# Nanobody mutations against UPF0102 protein ND16A_3059

The target was UPF0102 protein ND16A_3059 from Gammaproteobacteria.

Target sequence: MSTLTESLNNSKQQGSFYEQAALNYLLEQQLELIEKNFQCRFGEIDLIMQDRNTLVFIEVKYRKSAHFGDPLEMVSKTKQRKICKTAQVFLQKQGMNEYNTFCRFDVVSIKGPAASTEITWLKNAFNGV

Starting nanobody (VHH), numbered sequentially along the chain: QLQLVESGGGLVQPGGSLRLSCAASGFTFSDSTMAWVRQPHGKGLEYIATIRSGGGSTWYSDSVKGRFTISRDNAKNTLYLQMNSLKPEDTAMYYCAKTLVKEDGPSATIYKGQGTQVTVSS

Predicted starting complex, target first:
């Protein structure tokens, strides 16, 4: 009984760890946190941050195996469209839009076990539409 | 040489308090975002608190919010964690941590010290 619940909790805890690791890295890079895990009916954005005068929508990807793929291959076109729609909802709720707000979409890739975790930041990983 | 040295762990009864310290050297502590991370035996790592370089911006996991307080003394290069109302589920190895940004790229690693054990048991 508790084994399945513990397994689900461990998966949630592992995902939360890597999202916080990405956030701490971006804070060290002088970005400011605006919101975590923003959700709407179209999707979810892991992190929304401010980089000087640019609003940054960030997808965090964890790679269990240490393979060397293109970070863009980690976020499918379908996922990219969901992120873009979700970002538009966020902008609307803030009284903003893509015409009065500088925005970009980044990916933070995290790989390896906790003892050798490596974080890679790809700025402007895909275009919003 | 970068070093993070945790201290202040020990055995405490439920409802008790402990204050952890982390002595930092080998980097500009006052410019760094710092964190506490814990690992219960046989489980994964968990970020529990983060503090920005200026000390005015903090974050806490839901599991410790309201009970734990992260703070820093930039003059002493020291990070602190005040832990109140301790519970058995707080039993873990506690690590001081920072993101170590690589010089020539958009990549980084997580650096943590050797840790200090906190055991909450009646």
């Amino acid at each position: 009984m508790s084994t399945l619940t513990e397994s689900l909790n461990n998966s949630k805890q592992q995902g939360s760890f890597y999202e916080q690791a990405a956030l701490n890295y971006l804070l060290e890079q002088q970005l400011e946190l605006i919101e975590k895990n923003f959700q709407c009916r179209f999707g979810e954005i892991d992190l929304i941050m401010q980089d000087r005068n640019t609003l940054v929508f960030i997808e965090v990807k964890y790679r269990k195996s240490a393979h060397f793929g293109d970070p863009l291959e980690m976020v499918s076109k379908t996922k990219q469209r969901k992120i873009c729609k979700t970002a538009q909802v966020f902008l609307q709720k803030q009284g903003m839009n893509e015409y009065n707000t500088f925005c970009r979409f980044d990916v933070v890739s995290i790989k390896g076990p906790a003892a050798s975790t490596e974080i890679t930041w790809l700025k402007n990983a895909f275009n919003g539409v | 040489q970068l070093q993070l040295v945790e201290s202040g762990g020990g055995l405490v009864q439920p409802g008790g308090s402990l204050r952890l310290s982390c002595a930092a050297s080998g980097f500009t502590f006052s410019d760094s975002t710092m964190a506490w991370v814990r690992q219960p035996h046989g489980k994964g790592l968990e970020y529990i608190a983060t503090i920005r370089s200026g000390g005015g911006s903090t974050w806490y996991s839901d599991s410790v919010k309201g009970r734990f307080t992260i703070s820093r003394d930039n003059a002493k290069n020291t990070l602190y964690l005040q832990m109140n109302s301790l519970k058995p589920e707080d039993t873990a190895m506690y690590y001081c941590a920072k993101t170590l940004v690589k010089e020539d790229g958009p990549s980084a690693t997580i650096y943590k010290g050797q840790g200090t054990q906190v055991t909450v048991s009646s």

All structures and binding changes described here were computational predictions, not experimental observations.

Round 1. With T33D/K102Y/P106Y, predicted affinity fell sharply, and the starting design remained the template. Binder T33 had made a backbone hydrogen bond to target E28, K102 a salt bridge with target E118, and P106 a main-chain hydrogen bond with target W121. The variant could not be placed reliably on the target. An aspartate near E28 may have been repelled, but the three mutations were not separated.

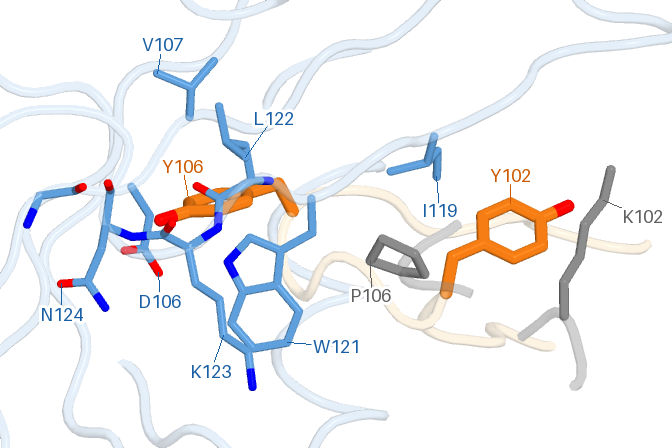
P106Y and K102Y overlaid on the template's pose near target I119, W121 and K123, with old side chains gray, new ones orange and target residues blue. The close-ups each come from a single predicted structure, whose polar contacts are dashed; the description keeps to bonds found in a majority of the models.

Round 2. R52Y/T109Y underperformed the template in silico and was dropped. Binder R52, in CDR2, had hydrogen-bonded to the backbone of target L27 and L31, rested against L27 and formed a salt bridge with target E32, whereas T109 had only grazed target T117. No dependable complex emerged. Tyrosine cannot replace arginine's charge, which made position 52 the likelier cause, though T109Y could have contributed.

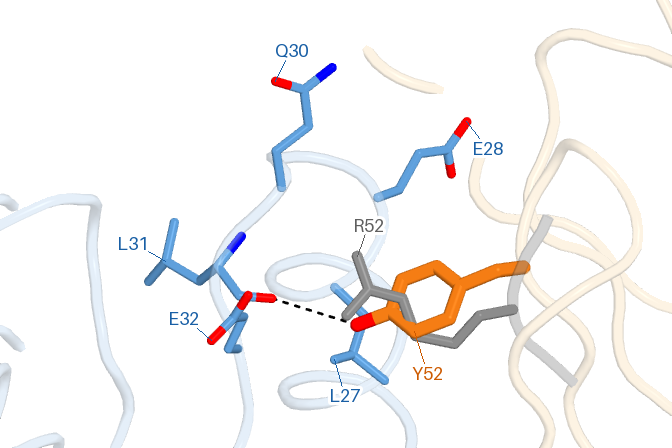
R52Y beside target L27, E28, L31 and E32.

Round 3. S32I sent computed binding far down and was not kept. Binder S32, in CDR1, had made only glancing contact with E28 on the target helix, and the isoleucine variant had no well-defined binding mode. So small a contact hardly explained the loss. A branched hydrophobic group may have been a poor neighbour for the carboxylate, or may have disturbed the loop.

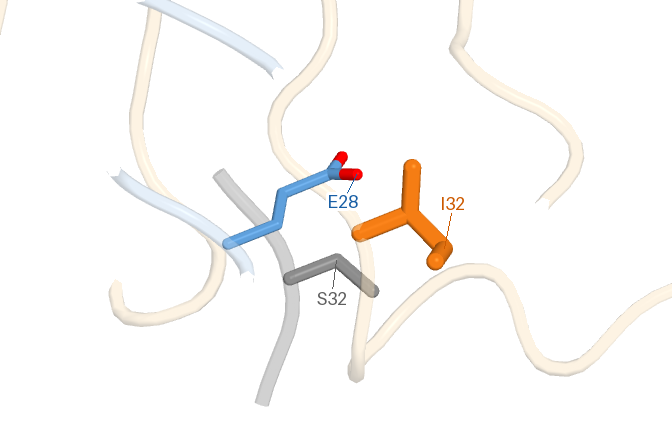
S32I next to target E28.

Round 4. S32K raised predicted affinity. Where serine had scarcely reached target E28, lysine formed a salt bridge with it, and elsewhere binder P106 gained packing against target W121. A long, flexible, positively charged side chain apparently suited this acidic spot on the helix. The S32K design became the template.

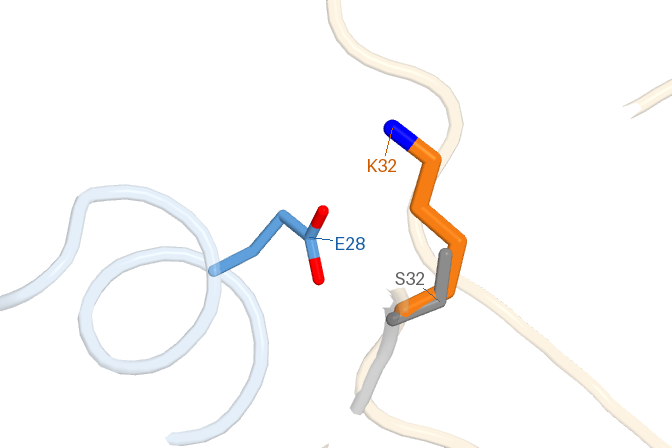
S32K next to target E28.

Round 5. With P106Y/A108L, the modelled interface deteriorated severely, so the template stayed. Both CDR3 residues had hydrogen-bonded main chain to main chain with a target strand, P106 with W121 and A108 with I119. They had also lain against target W121 and Y25, respectively. The variant's position on the target was uncertain. Larger side chains may have kept the backbones from pairing, although neither mutation was tested alone.

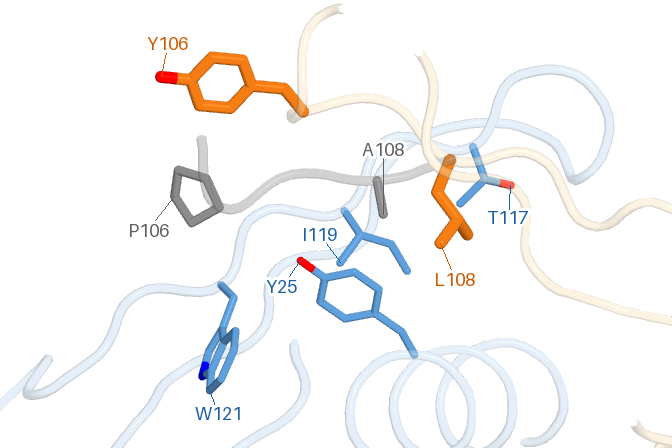
A108L and P106Y with target Y25, T117, I119 and W121.

Round 6. S107V greatly underperformed the template in silico and was discarded. Binder S107 sat between those strand-pairing residues, only brushing target Y25, E118, I119 and T120. With valine, no trustworthy pose was found. The light contacts did not account for this, but a hydrophobic side chain branching close to the backbone may have been hard to accommodate in the loop.

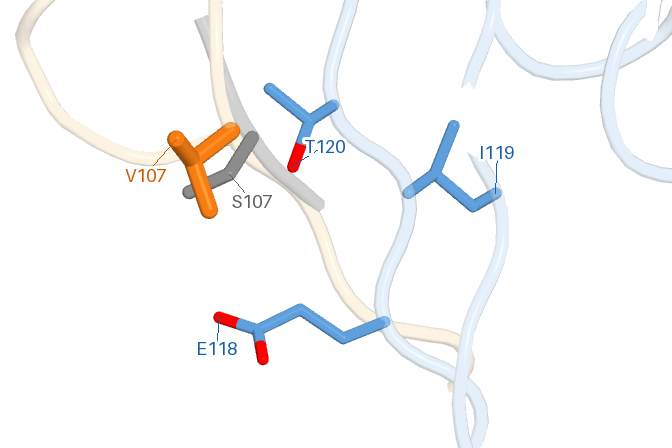
S107V alongside target E118, I119 and T120.

Round 7. After D31Y/T50E/S107Y, computed binding went down steeply, leaving the template as it was. Binder T50 had touched and hydrogen-bonded to target N24. D31 had been in marginal contact with target E28, as had S107 with target Y25 and the strand. The variant yielded no credible complex. Added aromatic bulk or a new negative charge facing the helix could have been responsible.

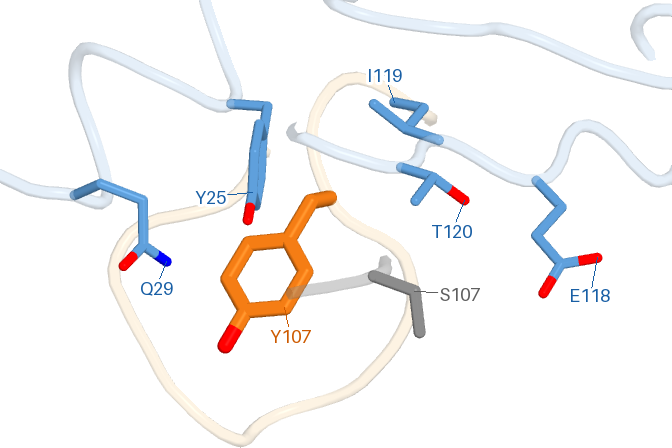
S107Y overlaid on the template's pose near target Y25, Q29, E118, I119 and T120.

Round 8. P106T/S107R improved the modelled interface. Binder T106 kept the main-chain hydrogen bond with target W121 but lacked proline's packing, and R107 brushed the same target residues as serine had. The new contact was nearby, a backbone hydrogen bond from binder G105 to target Y25, suggesting that the loop had settled differently. Arginine may also have suited the charge of target E118, although no salt bridge appeared. Neither mutation could be credited alone, and both joined K32 in the template.

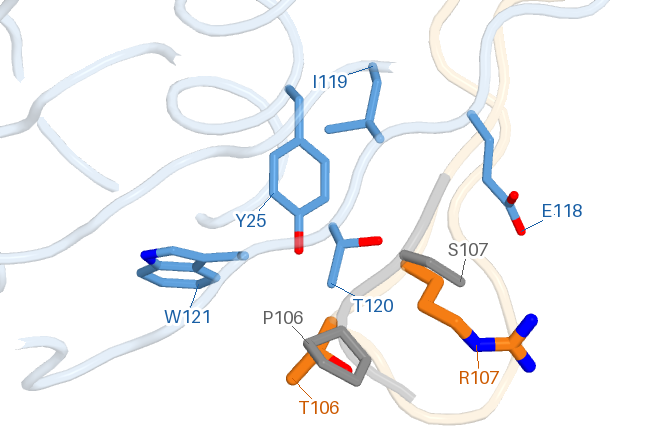
P106T and S107R with target Y25 and E118 through W121.

Round 9. W59M left predicted affinity essentially unchanged. Binder W59 had rested on target Q20 in the starting design but had no consistent contact in this template. Methionine lay against target L23, a reasonable hydrophobic pairing that brought no clear benefit. The position seemed to tolerate either side chain, and the template kept W59.

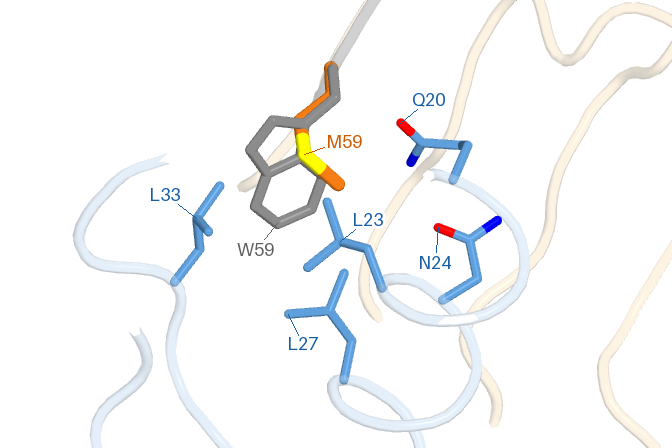
W59M near target Q20, L23, N24 and L27.

Round 10. With D31E/I110N, predicted affinity fell a long way, and neither mutation was adopted. Binder position 31 only skimmed target E28 before and after. I110 had nestled against target F17 and T117, and asparagine exchanged that packing for a hydrogen bond to T117, while binder T109 gained contact with target E118. Losing hydrophobic cover for F17 was the more plausible cause, though I110N was not isolated.

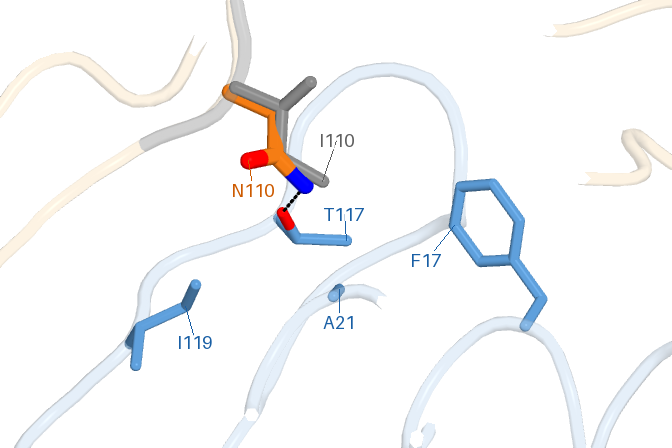
I110N among target F17, A21, T117 and I119.

Round 11. T33K made the modelled interface deteriorate badly and was rejected. Threonine's backbone hydrogen bond to target E28 disappeared, and lysine merely grazed target N24 and E28. Binder T50 lost its hold on N24, and R52 its packing against target L27. New contacts from binder G42 and K43 to target N10, and a main-chain hydrogen bond between I110 and target T117, suggested that the nanobody had shifted. Lysine had paired with E28 from position 32, but the geometry one residue along apparently did not allow it.

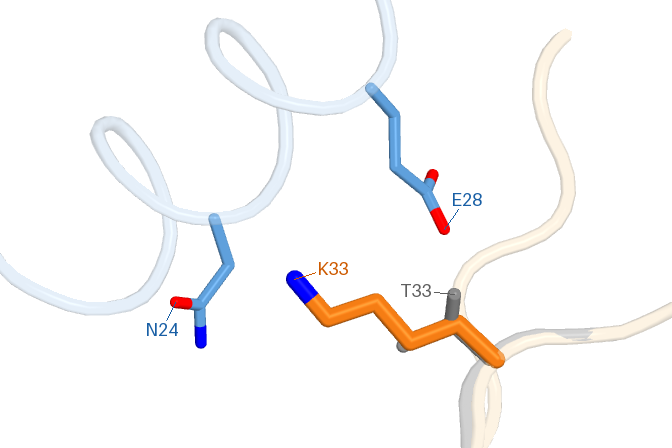
T33K near target N24 and E28, with the old binder overlaid on the new pose.

Round 12. K32H/G105Y/I110W underperformed by a wide margin in silico, and the template was retained. Binder K32 had supplied the salt bridge to target E28, G105 the backbone hydrogen bond to Y25, and I110 the packing against F17 and T117. No reliable arrangement was predicted for the variant. Any of the changes could have hurt, since histidine is mostly uncharged, tyrosine lacks glycine's backbone freedom, and tryptophan needs much more room than isoleucine.

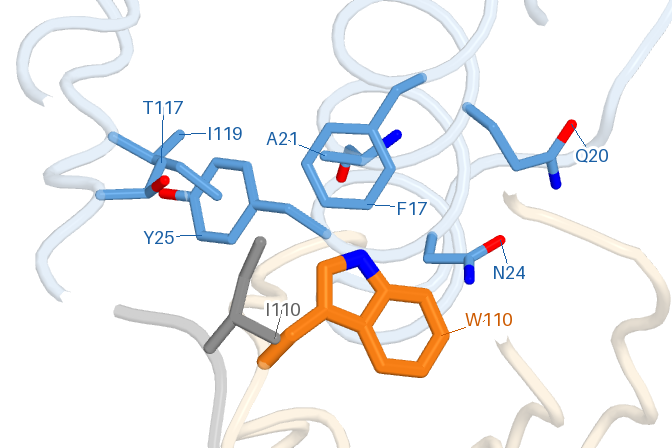
I110W overlaid on the template's pose among target F17, A21, Y25, T117 and I119.

Round 13. Computed binding went far down with R107I, so arginine stayed. Binder R107 had only lightly touched target Y25 and E118 through T120, yet the isoleucine variant could not be positioned with confidence. As in round 6, the contacts gave little explanation. Since both serine and arginine were accommodated, branching or hydrophobicity seemed a likelier problem than size.

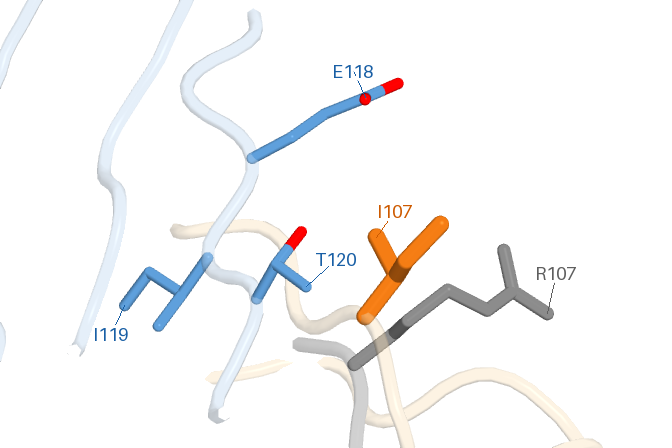
R107I alongside target E118, I119 and T120.

Round 14. K32S/R52Q/R107G lowered predicted affinity and was not carried forward. Binder S32 gave up the salt bridge with target E28. Q52 still leaned on target L27 but lost the salt bridge with E32 and the hydrogen bonds to the L27 and L31 backbone, while G107 kept only a faint contact with target I119. Removing positive charges near the target's glutamates probably mattered, but each mutation's share was unknown.

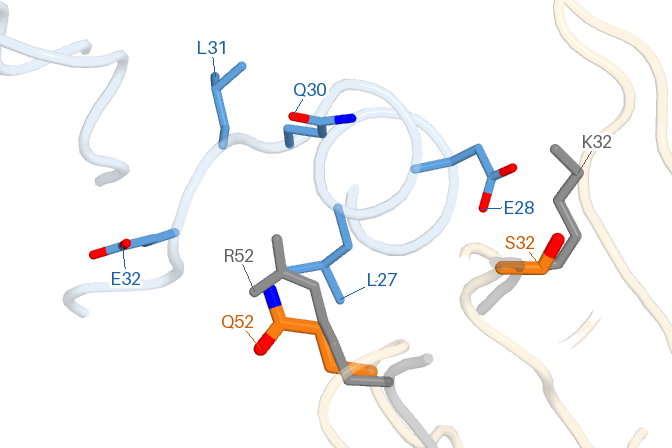
R52Q and K32S with target L27, E28, L31 and E32.

Round 15. K32S/T33I/L100I outperformed the template in silico. Binder I33 kept the backbone hydrogen bond to target E28 and added packing against L27 and E28. Position 100 had no stable target contact before or after. The gain came despite the loss of the K32 salt bridge to E28 and of binder T50's contacts with target N24. A closer nonpolar fit of I33 against the helix was the most visible explanation, though an indirect effect of the other mutations remained possible. All three entered the template.

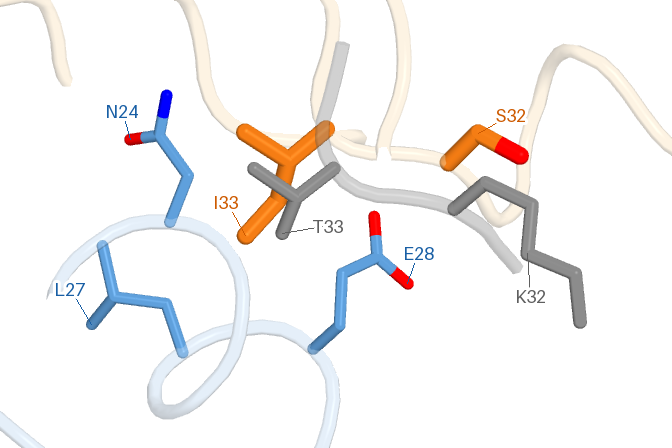
T33I and K32S with target N24, L27 and E28.

Round 16. With V101L/A108D, the modelled interface deteriorated drastically, and the template was unchanged. Binder V101 and A108 had both sat against target Y25, and A108 had also contacted target I119 and paired with its backbone. The variant had no convincing pose. Placing a carboxylate in this hydrophobic spot would be expected to be costly, although the larger leucine might also have crowded Y25.

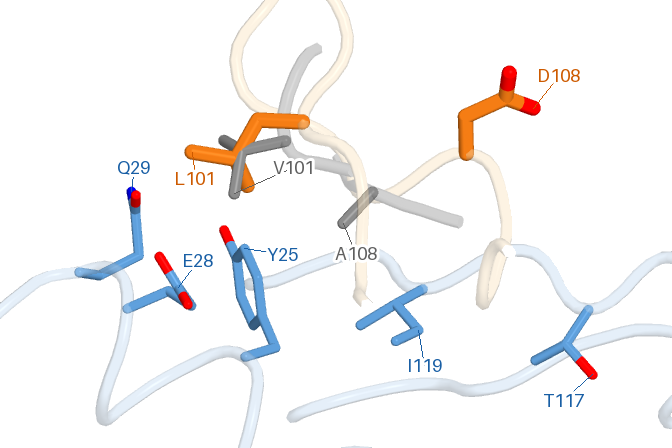
V101L and A108D overlaid on the template's pose near target Y25, Q29 and I119.

The best design was the template from round 15. It differed from the start by T33I/L100I/P106T/S107R, position 32 having returned to serine. Its predicted affinity was far higher than that of the starting nanobody, and its interface was modelled with confidence.

Final sequence: QLQLVESGGGLVQPGGSLRLSCAASGFTFSDSIMAWVRQPHGKGLEYIATIRSGGGSTWYSDSVKGRFTISRDNAKNTLYLQMNSLKPEDTAMYYCAKTIVKEDGTRATIYKGQGTQVTVSS

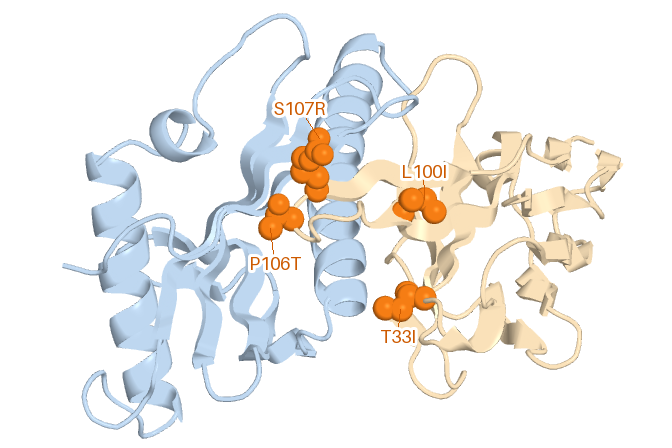
The whole final complex, with the target pale blue, the binder pale orange and the side chains of T33I/L100I/P106T/S107R as orange spheres.

Overall, the predictions favored a binder that covered the target helix from F17 to E28 and paired its CDR3 backbone with the target strand at I119 and W121. Near target L27, E28 and E32, they favored isoleucine at binder position 33, for packing alongside a backbone hydrogen bond, and arginine at 52, for packing and a salt bridge. Lysine at binder position 32 helped but was dispensable. Further along the helix, binder L45, Y47 and I110 gave target F17 hydrophobic partners, while T99, V101, G105 and A108 gathered around target Y25. Along the strand, the preferred binder segment had glycine at 105, threonine and arginine together at 106 and 107, and a small alanine at 108.

The clearest things to avoid in the binder, each predicted from a single mutation, were isoleucine at 32, lysine at 33, and valine or isoleucine at 107. Combined mutations argued less firmly against replacing R52, placing aspartate at 33, putting tyrosine at 105 through 107, enlarging or charging position 108, and making position 110 polar or much bulkier.